# Recognizing a Chryseobacterium muconolactone isomerase domain protein

A binder at this site must cover exposed methionine, leucine and alanine side chains while accommodating the carboxylates and backbone groups among them. Burying hydrocarbon is generally favorable, but taking water from a polar group is costly unless a new partner replaces it. The target is a muconolactone isomerase domain-containing protein from Chryseobacterium, and the design is a 92-residue minibinder. All structures and binding effects here are inferred by computation, not observed.

Target sequence: MIKMKTVIANVINDLAKIPNLDELMPKEMARATELVEQGTLKHLFIKDDHMGAVLVLANVNAEEAKKVMESFPMFPHFQEIIYTETEQSF

Starting binder sequence: SESFAERMVRLFRFLYNILKRHDKFVPLLRSYLLVLYKKKGGDVEEFKRFIEGFLEKKGVEDFAELDEEAFEEYLEELEEFIEREEEKRKKQ

Co-folded model of the target and the binder:
Amino acid sequence: MIKMKTVIANVINDLAKIPNLDELMPKEMARATELVEQGTLKHLFIKDDHMGAVLVLANVNAEEAKKVMESFPMFPHFQEIIYTETEQSF
Amino acid sequence: SESFAERMVRLFRFLYNILKRHDKFVPLLRSYLLVLYKKKGGDVEEFKRFIEGFLEKKGVEDFAELDEEAFEEYLEELEEFIEREEEKRKKQ
């Protein structure tokens, strides 16, 4: 039976502190688009306070999830990422 | 050099093509643009009212529903809105 590995990445990203936000945001969205098209980024939740997002990363382990998050152009500005390893039940 | 209004127009134009393929990104785009506008000293509530007013005028809920002609009209109104708001801040 194939185990469905899913990692939840909870990101603290204070966009107000990013000096070149207007340059980075289109690049960030382009990378997010690539990950959606690959099937890796399954869900994206935008925090109500606009201080980051929660990402559901499909078919990755913890090490792979870190590499995915490191591939975002805004990664140097992420203040914290909390990873939660899960097994999808349904 | 490029003004803030021109930069916002260019950003919206680029991102509109993404939204036509992936309308699920509208909340992310909204978050980014509101923060960017606030960083430039803009009144976020006036910006929200401008956006909502335009979408209501066109009878749509989101930018992904705008056809190309309506979107170009949005960009013209956006540039004028930002320029007006910047002029108000200069006079204070």
């Amino acid at each position: 039976m194939i185990k469905m590995k899913t990692v939840i990445a909870n990101v603290i990203n204070d966009l107000a502190k990013i000096p070149n936000l207007d340059e980075l945001m289109p690049k960030e969205m382009a990378r997010a688009t690539e990950l959606v098209e690959q099937g890796t980024l399954k869900h994206l939740f935008i925090k109500d306070d606009h201080m980051g997002a929660v990402l559901v990363l499909a078919n990755v382990n913890a090490e792979e999830a870190k590499k995915v998050m490191e591939s975002f152009p805004m990664f140097p500005h992420f203040q914290e990422i909390i990873y939660t390893e899960t097994e999808q039940s349904f | 050099s490029e003004s803030f209004a021109e930069r916002m127009v260019r950003l919206f134009r680029f991102l509109y093509n993404i939204l036509k393929r992936h309308d699920k990104f509208v909340p992310l785009l909204r978050s980014y643009l509101l923060v960017l506008y606030k960083k430039k000293g803009g009144d976020v509530e006036e910006f929200k009212r401008f956006i909502e007013g335009f979408l209501e005028k066109k009878g749509v809920e989101d930018f992904a529903e705008l056809d190309e002609e309506a979107f170009e009209e949005y960009l013209e109104e956006l540039e004028e809105f930002i320029e007006r708001e910047e002029e108000k801040r200069k006079k204070q």

The binder meets the target with its first two helices and their connecting loop. Each round changes the incumbent, the best binder design so far.

## Round 1: phenylalanine 25 to serine

Binder Phe25, in helix 2, rests against target Met29, Ala32, Thr33, Val36 and Leu44. When serine is introduced, predicted binding declines sharply. No reliable complex emerges, perhaps because a small polar side chain cannot support this largely nonpolar junction. The starting design remains the incumbent.

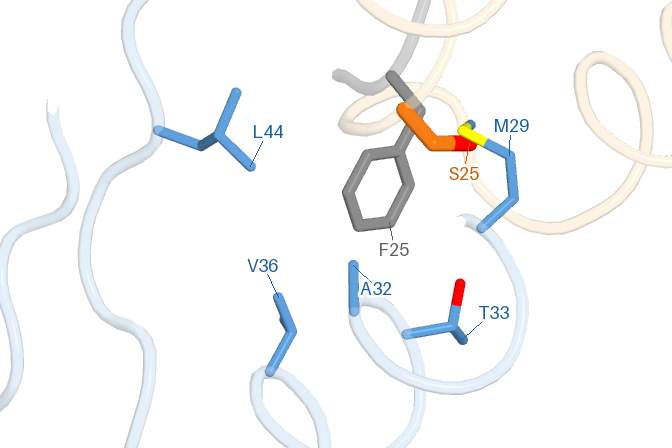
Phenylalanine 25 (gray) to serine (orange), with target Met29, Ala32, Thr33, Val36 and Leu44 in blue. These views use one predicted model apiece and draw its polar contacts as dashes; the text goes by what most predictions agree on, which may be fewer bonds.

## Round 2: lysine 24 to glutamate

Binder Lys24, early in helix 2, only grazes target Val36. With glutamate in place, the target is predicted to be engaged better than by the incumbent. Glu24 is equally peripheral. Elsewhere, binder Leu11 gains target Met25, binder Lys39 gains target Leu21, and binder Phe25 leaves target Leu44. A negative charge may stabilize the helix's amino end. The change is kept.

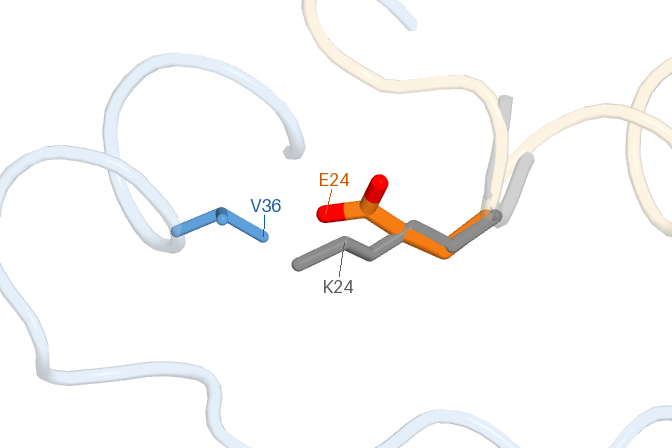
Lysine 24 to glutamate, beside target Val36.

## Round 3: leucine 36 to lysine

Binder Leu36, in helix 2, lies against target Leu21 and Asp22. Computed affinity after the change stands far below the incumbent's, with no dependable binding mode. The cost of partly burying a charge probably outweighs any attraction to the aspartate.

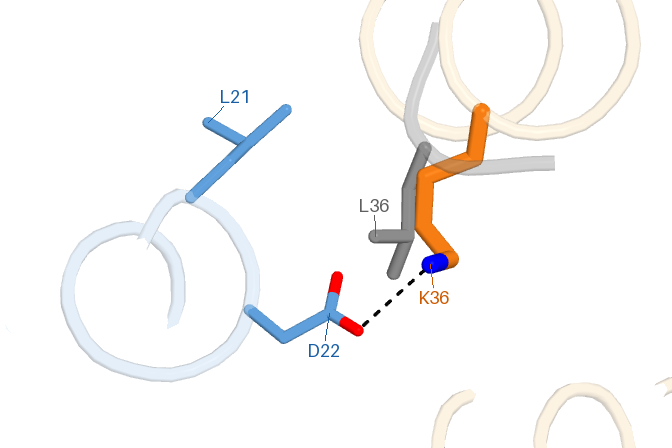
Leucine 36 to lysine, with target Leu21 and Asp22.

## Round 4: tyrosine 32 to valine

From helix 2, binder Tyr32 spans target Leu15, Met25, Glu28, Met29 and Met74. The prediction for valine is impaired binding. Val32 reaches only target Leu21 and Met25, suggesting that a short, branched side chain cannot fill the space the ring occupies.

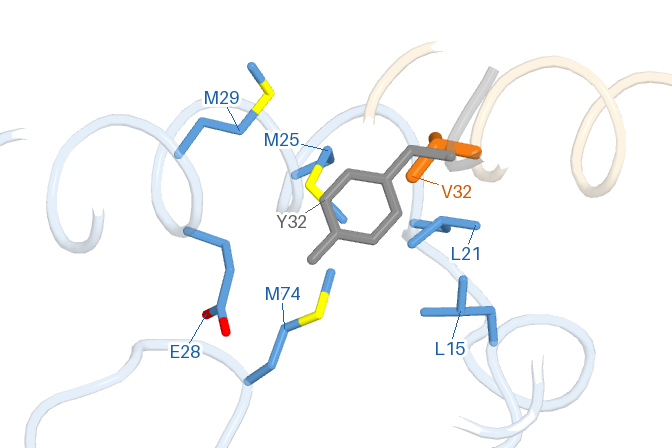
Tyrosine 32 to valine, among target Leu15, Leu21, Met25, Glu28, Met29 and Met74.

## Round 5: leucine 11 to phenylalanine, phenylalanine 25 to leucine, leucine 28 to tyrosine

Binder Leu11, in helix 1, touches target Met25 and Pro26. In helix 2, Phe25 covers target Met29, Ala32, Thr33 and Val36, while Leu28 meets target Leu44 and Ile46. This variant gives a predicted loss of affinity.

Binder Phe11 retains its predecessor's partners, and Leu25 keeps only target Met29. Binder Tyr28 adds target Met29 and a hydrogen bond to target Glu28. That bond apparently fails to offset other costs, which cannot be assigned to one change.

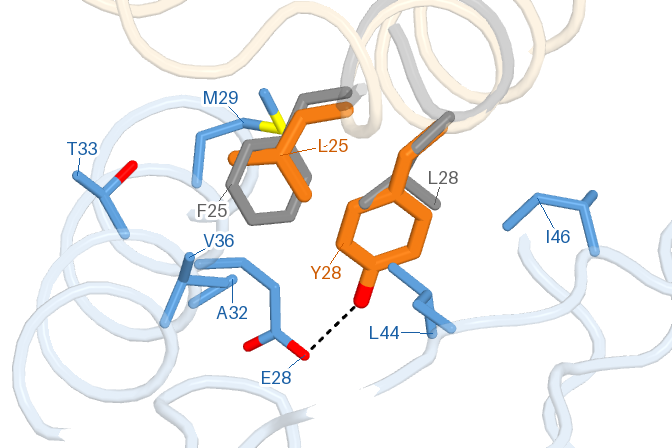
Leucine 28 to tyrosine and phenylalanine 25 to leucine, with target residues including Glu28, Met29, Leu44 and Ile46.

## Round 6: lysine 39 to phenylalanine

Binder Lys39, in helix 2, hydrogen-bonds to the target backbone at Ala16 and Ile18 and leans on target Ala16 and Leu21. Taken alone, phenylalanine appears strongly to disfavor modelled binding. The variant finds no convincing placement, plausibly because a phenyl ring cannot replace lysine as a hydrogen-bond donor.

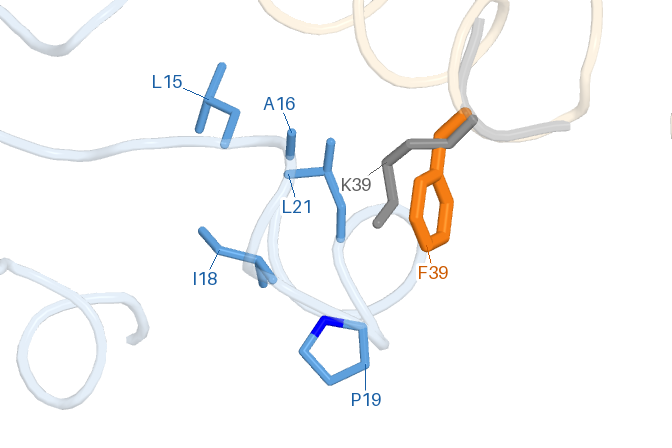
Lysine 39 to phenylalanine, near target Ala16, Ile18 and Leu21.

## Round 7: leucine 29 to tyrosine

Binder Leu29, in helix 2, contacts target Met29. When tyrosine is introduced, predicted binding holds roughly steady. Tyr29 makes no lasting target contact, so the leucine's contribution seems modest. The incumbent stays.

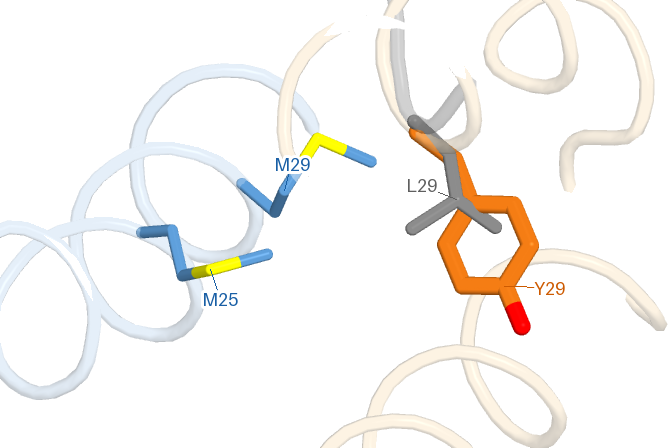
Leucine 29 to tyrosine, with target Met25 and Met29.

## Round 8: histidine 22 to lysine, glutamate 24 to methionine, proline 27 to tyrosine

Binder His22, in the loop, touches target Thr33 and hydrogen-bonds to target Glu37. Binder Glu24 and Pro27 skim target Val36 and Ile46, respectively. With these changes in place, modelled engagement is far worse than the incumbent's. The complex is too uncertain to show whether loop contacts or helix geometry are responsible.

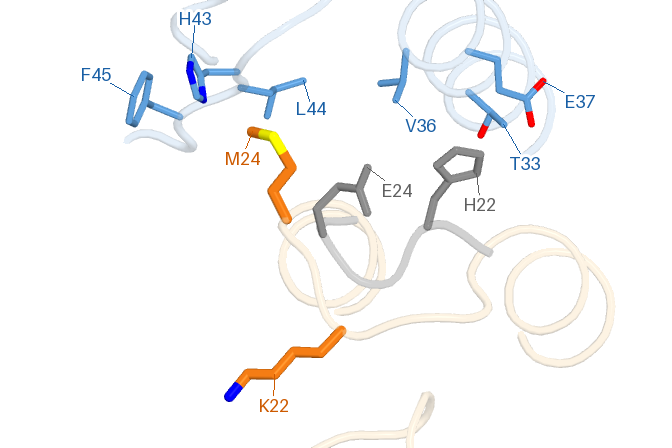
Histidine 22 to lysine and glutamate 24 to methionine, overlaid on the earlier design's pose near target Thr33, Val36 and Glu37.

## Round 9: isoleucine 18 to leucine, proline 27 to phenylalanine, valine 35 to tyrosine

Binder Ile18, in helix 1, meets target Met29. In helix 2, Pro27 brushes target Ile46, and Val35 nestles against target Leu15, Ala16 and Leu21. Expected affinity after these changes stands far below the incumbent's, without a credible bound arrangement. Crowding at position 35 is possible, but no change is isolated.

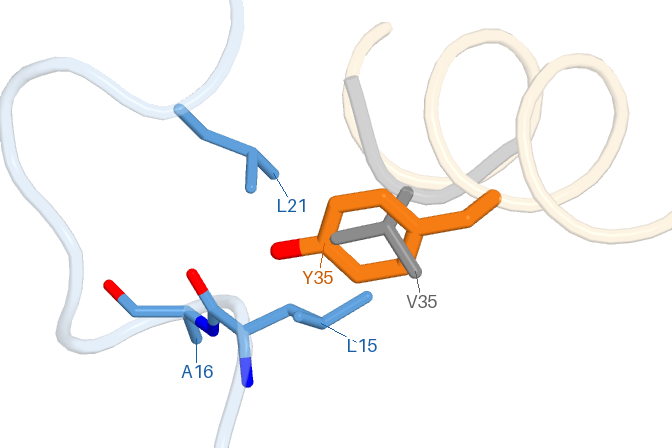
Valine 35 to tyrosine, with target Leu15, Ala16 and Leu21.

## Round 10: histidine 22 to asparagine, leucine 29 to valine, tyrosine 32 to glutamine

Binder His22 bonds to target Glu37, while binder Leu29 and Tyr32 share target Met29, the ring also covering neighboring methionines. The calculation returns severely impaired binding and no well-defined complex. Losing the ring may contribute, as in round 4, though the three effects cannot be separated.

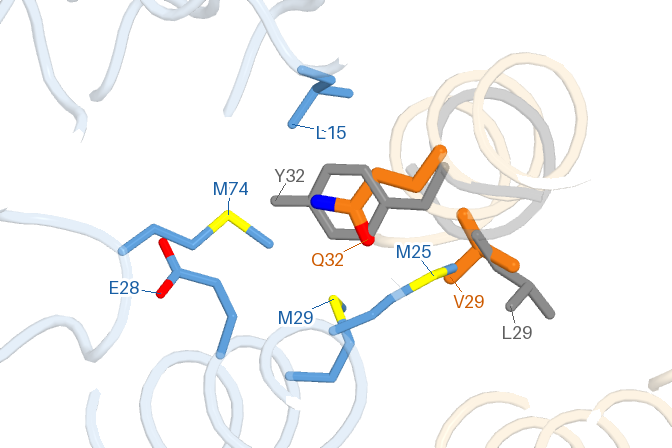
Tyrosine 32 to glutamine and leucine 29 to valine, with target Leu15, Met25, Glu28, Met29 and Met74.

## Round 11: valine 35 to phenylalanine

Binder Val35 fits against target Leu15, Ala16 and Leu21. On its own, phenylalanine is predicted to disfavor binding heavily. No trustworthy docking results. Both side chains are nonpolar, so size or shape is the likely obstacle.

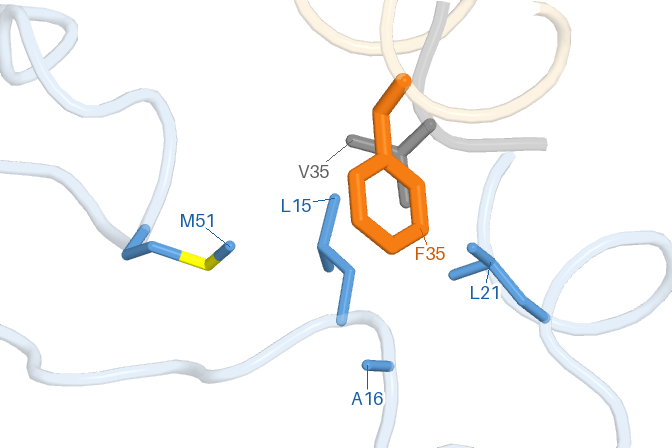
Valine 35 to phenylalanine, with target Leu15, Ala16, Leu21 and Met51.

## Round 12: histidine 22 to lysine, glutamate 24 to tyrosine, valine 35 to tryptophan

Binder His22 engages target Thr33 and Glu37, binder Glu24 grazes target Val36, and binder Val35 occupies the patch around target Ala16. When all three are replaced, computed binding declines steeply and the binder's position becomes uncertain. This fits a size limit at position 35, although the other changes may share responsibility.

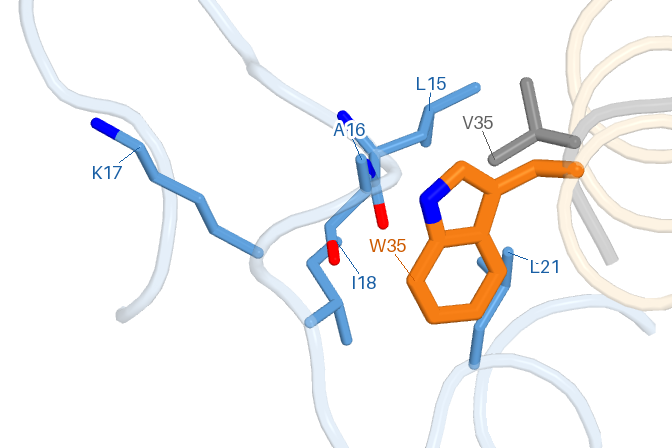
Valine 35 to tryptophan, superimposed on the earlier design's pose near target Leu15, Ala16 and Leu21.

## Round 13: arginine 7 to valine, leucine 28 to glycine, lysine 39 to asparagine

Binder Arg7, in helix 1, forms a salt bridge with target Asp22. Binder Leu28 covers target Leu44 and Ile46, and binder Lys39 bonds to the target backbone. With the replacements in place, predicted engagement is much poorer, and no reliable geometry remains. Lost charge pairing, packing and reach could each contribute.

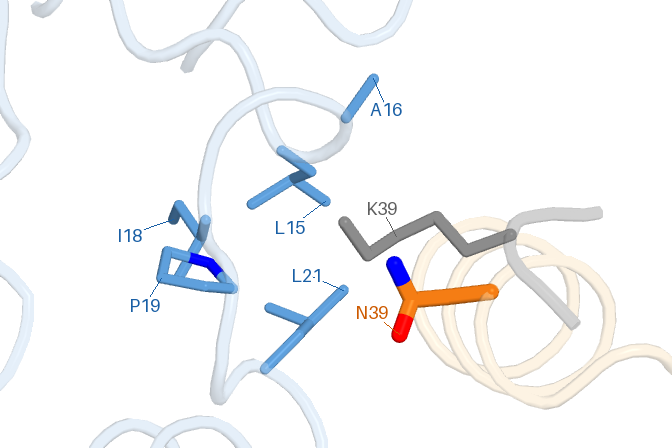
Lysine 39 to asparagine, near target Ala16, Ile18 and Leu21.

## Round 14: phenylalanine 25 to leucine

Binder Phe25 still covers target Met29, Ala32, Thr33 and Val36. Predicted affinity after this single change stands far above the incumbent's, and the variant takes over.

Leu25 rests only on target Thr33, and binder Ile18 loses target Met29, so the contacts do not explain the gain. Leucine may ease the fit while retaining the nonpolar character that serine lacks. The loss in round 5 now points to the accompanying changes or their interplay with this one.

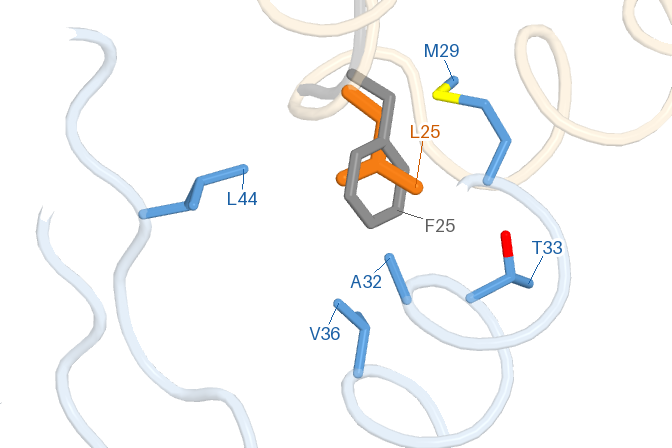
Phenylalanine 25 to leucine, with target Met29, Ala32, Thr33, Val36 and Leu44.

## Round 15: histidine 22 to lysine

Binder His22 lies against target Thr33 and hydrogen-bonds to target Glu37. The model reports greatly impaired binding for lysine. Lys22 touches target Val36 and Glu37, but without the hydrogen bond or the threonine contact. Histidine's geometry apparently matters more than a complementary charge.

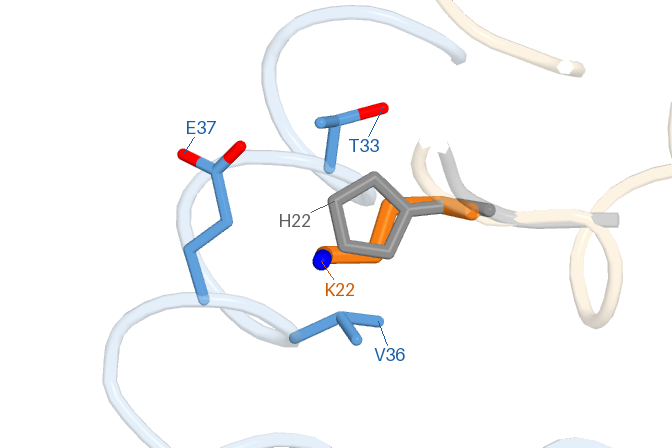
Histidine 22 to lysine, with target Thr33, Val36 and Glu37.

## Round 16: isoleucine 18 to glutamate

Binder Ile18 now only brushes target Ala30 and Thr33. By itself, glutamate appears strongly to disfavor computed binding. Glu18 skims target Thr33, and binder Lys39 loses its hydrogen bond to target Ala16. These small shifts hardly explain the result; isoleucine may support the binder's own packing, or a carboxylate may be poorly solvated here.

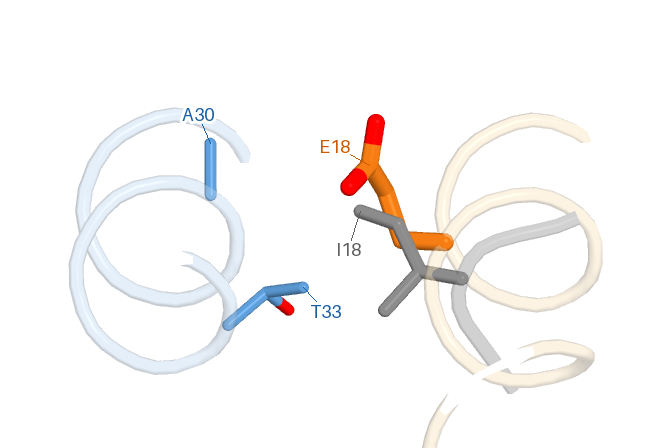
Isoleucine 18 to glutamate, beside target Ala30 and Thr33.

## Round 17: phenylalanine 14 to methionine, leucine 34 to glutamate, lysine 40 to glutamate

Binder Phe14, in helix 1, rests on target Pro26; binder Leu34 and Lys40, in helix 2, have no persistent target partner. When these changes enter the incumbent, predicted binding improves, and all three are kept.

Met14 retains target Pro26, and Glu34 just reaches target His50. Binder Leu29 regains target Met29, while binder Lys39 loses its hydrogen bond to target Ala16. Methionine's flexibility or a more polar outer surface may help, but neither is tested separately.

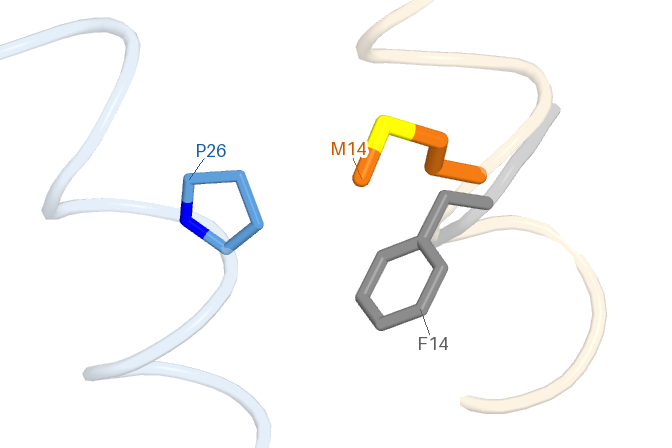
Phenylalanine 14 to methionine, against target Pro26.

## Round 18: leucine 28 to phenylalanine

Binder Leu28 bridges the target's helical Met29 and strand residues Leu44 and Ile46. The variant gives a large predicted loss of affinity. Phe28 keeps those partners and adds target Glu28, so the contacts offer no clear cause. The larger ring may strain the fit.

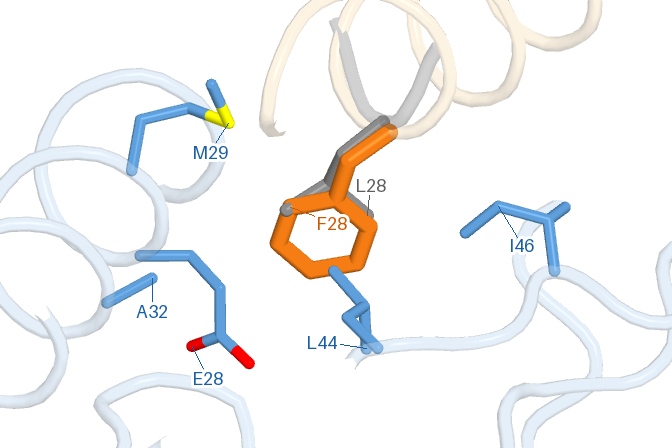
Leucine 28 to phenylalanine, among target Glu28, Met29, Ala32, Leu44 and Ile46.

## Round 19: serine 31 to threonine

Binder Ser31, in helix 2, lightly touches target Leu15, Ile46 and His50. With threonine introduced, expected binding is about unchanged. Thr31 settles against target Ile46 and His50, and binder Lys39 recovers its hydrogen bond to target Ala16, apparently with little net benefit. Serine stays.

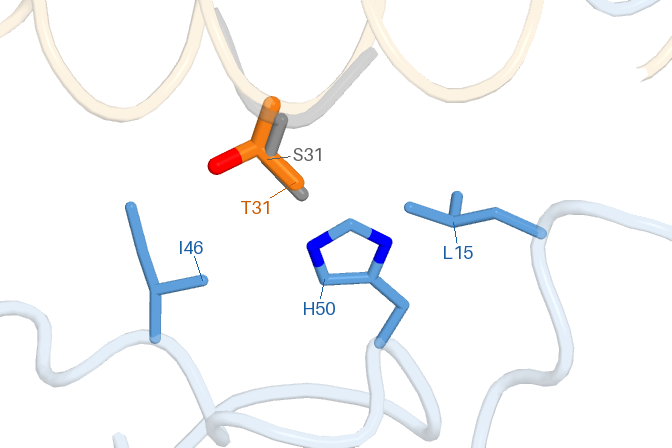
Serine 31 to threonine, with target Leu15, Ile46 and His50.

## The resulting design

The best design comes from round 17 and is predicted to bind far better than the start, with a confidently modelled interface. It carries phenylalanine 14 to methionine, lysine 24 to glutamate, phenylalanine 25 to leucine, leucine 34 to glutamate and lysine 40 to glutamate.

Final binder sequence: SESFAERMVRLFRMLYNILKRHDELVPLLRSYLEVLYKKEGGDVEEFKRFIEGFLEKKGVEDFAELDEEAFEEYLEELEEFIEREEEKRKKQ

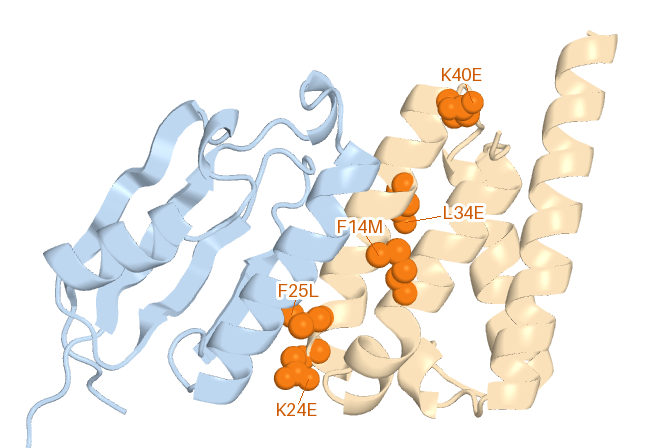
The final complex, with the target pale blue, the binder pale orange and side chains differing from the start as orange spheres.

## What this target asks of a binder

The predictions favor closely sized, largely nonpolar side chains along binder helix 2: leucine at 25 beside target Thr33, leucine at 28 against the target strand, tyrosine at 32 across the methionines, compact valine at 35 and uncharged leucine at 36. Around them, they favor binder His22 bonding to target Glu37 and binder Lys39 reaching the target backbone at Ile18. Binder Arg7 and Arg21 retain salt bridges to target Asp22 and Glu37, though neither is tested alone.

At the binder's margins, the predictions favor glutamate at 24 and, as a group, Met14, Glu34 and Glu40, while tolerating tyrosine at 29 and threonine at 31. They advise against phenylalanine at 28, 35 or 39, serine at 25, valine at 32, lysine at 22 or 36, and glutamate at 18. Suitable shape and chemistry appear to matter more than additional contacts.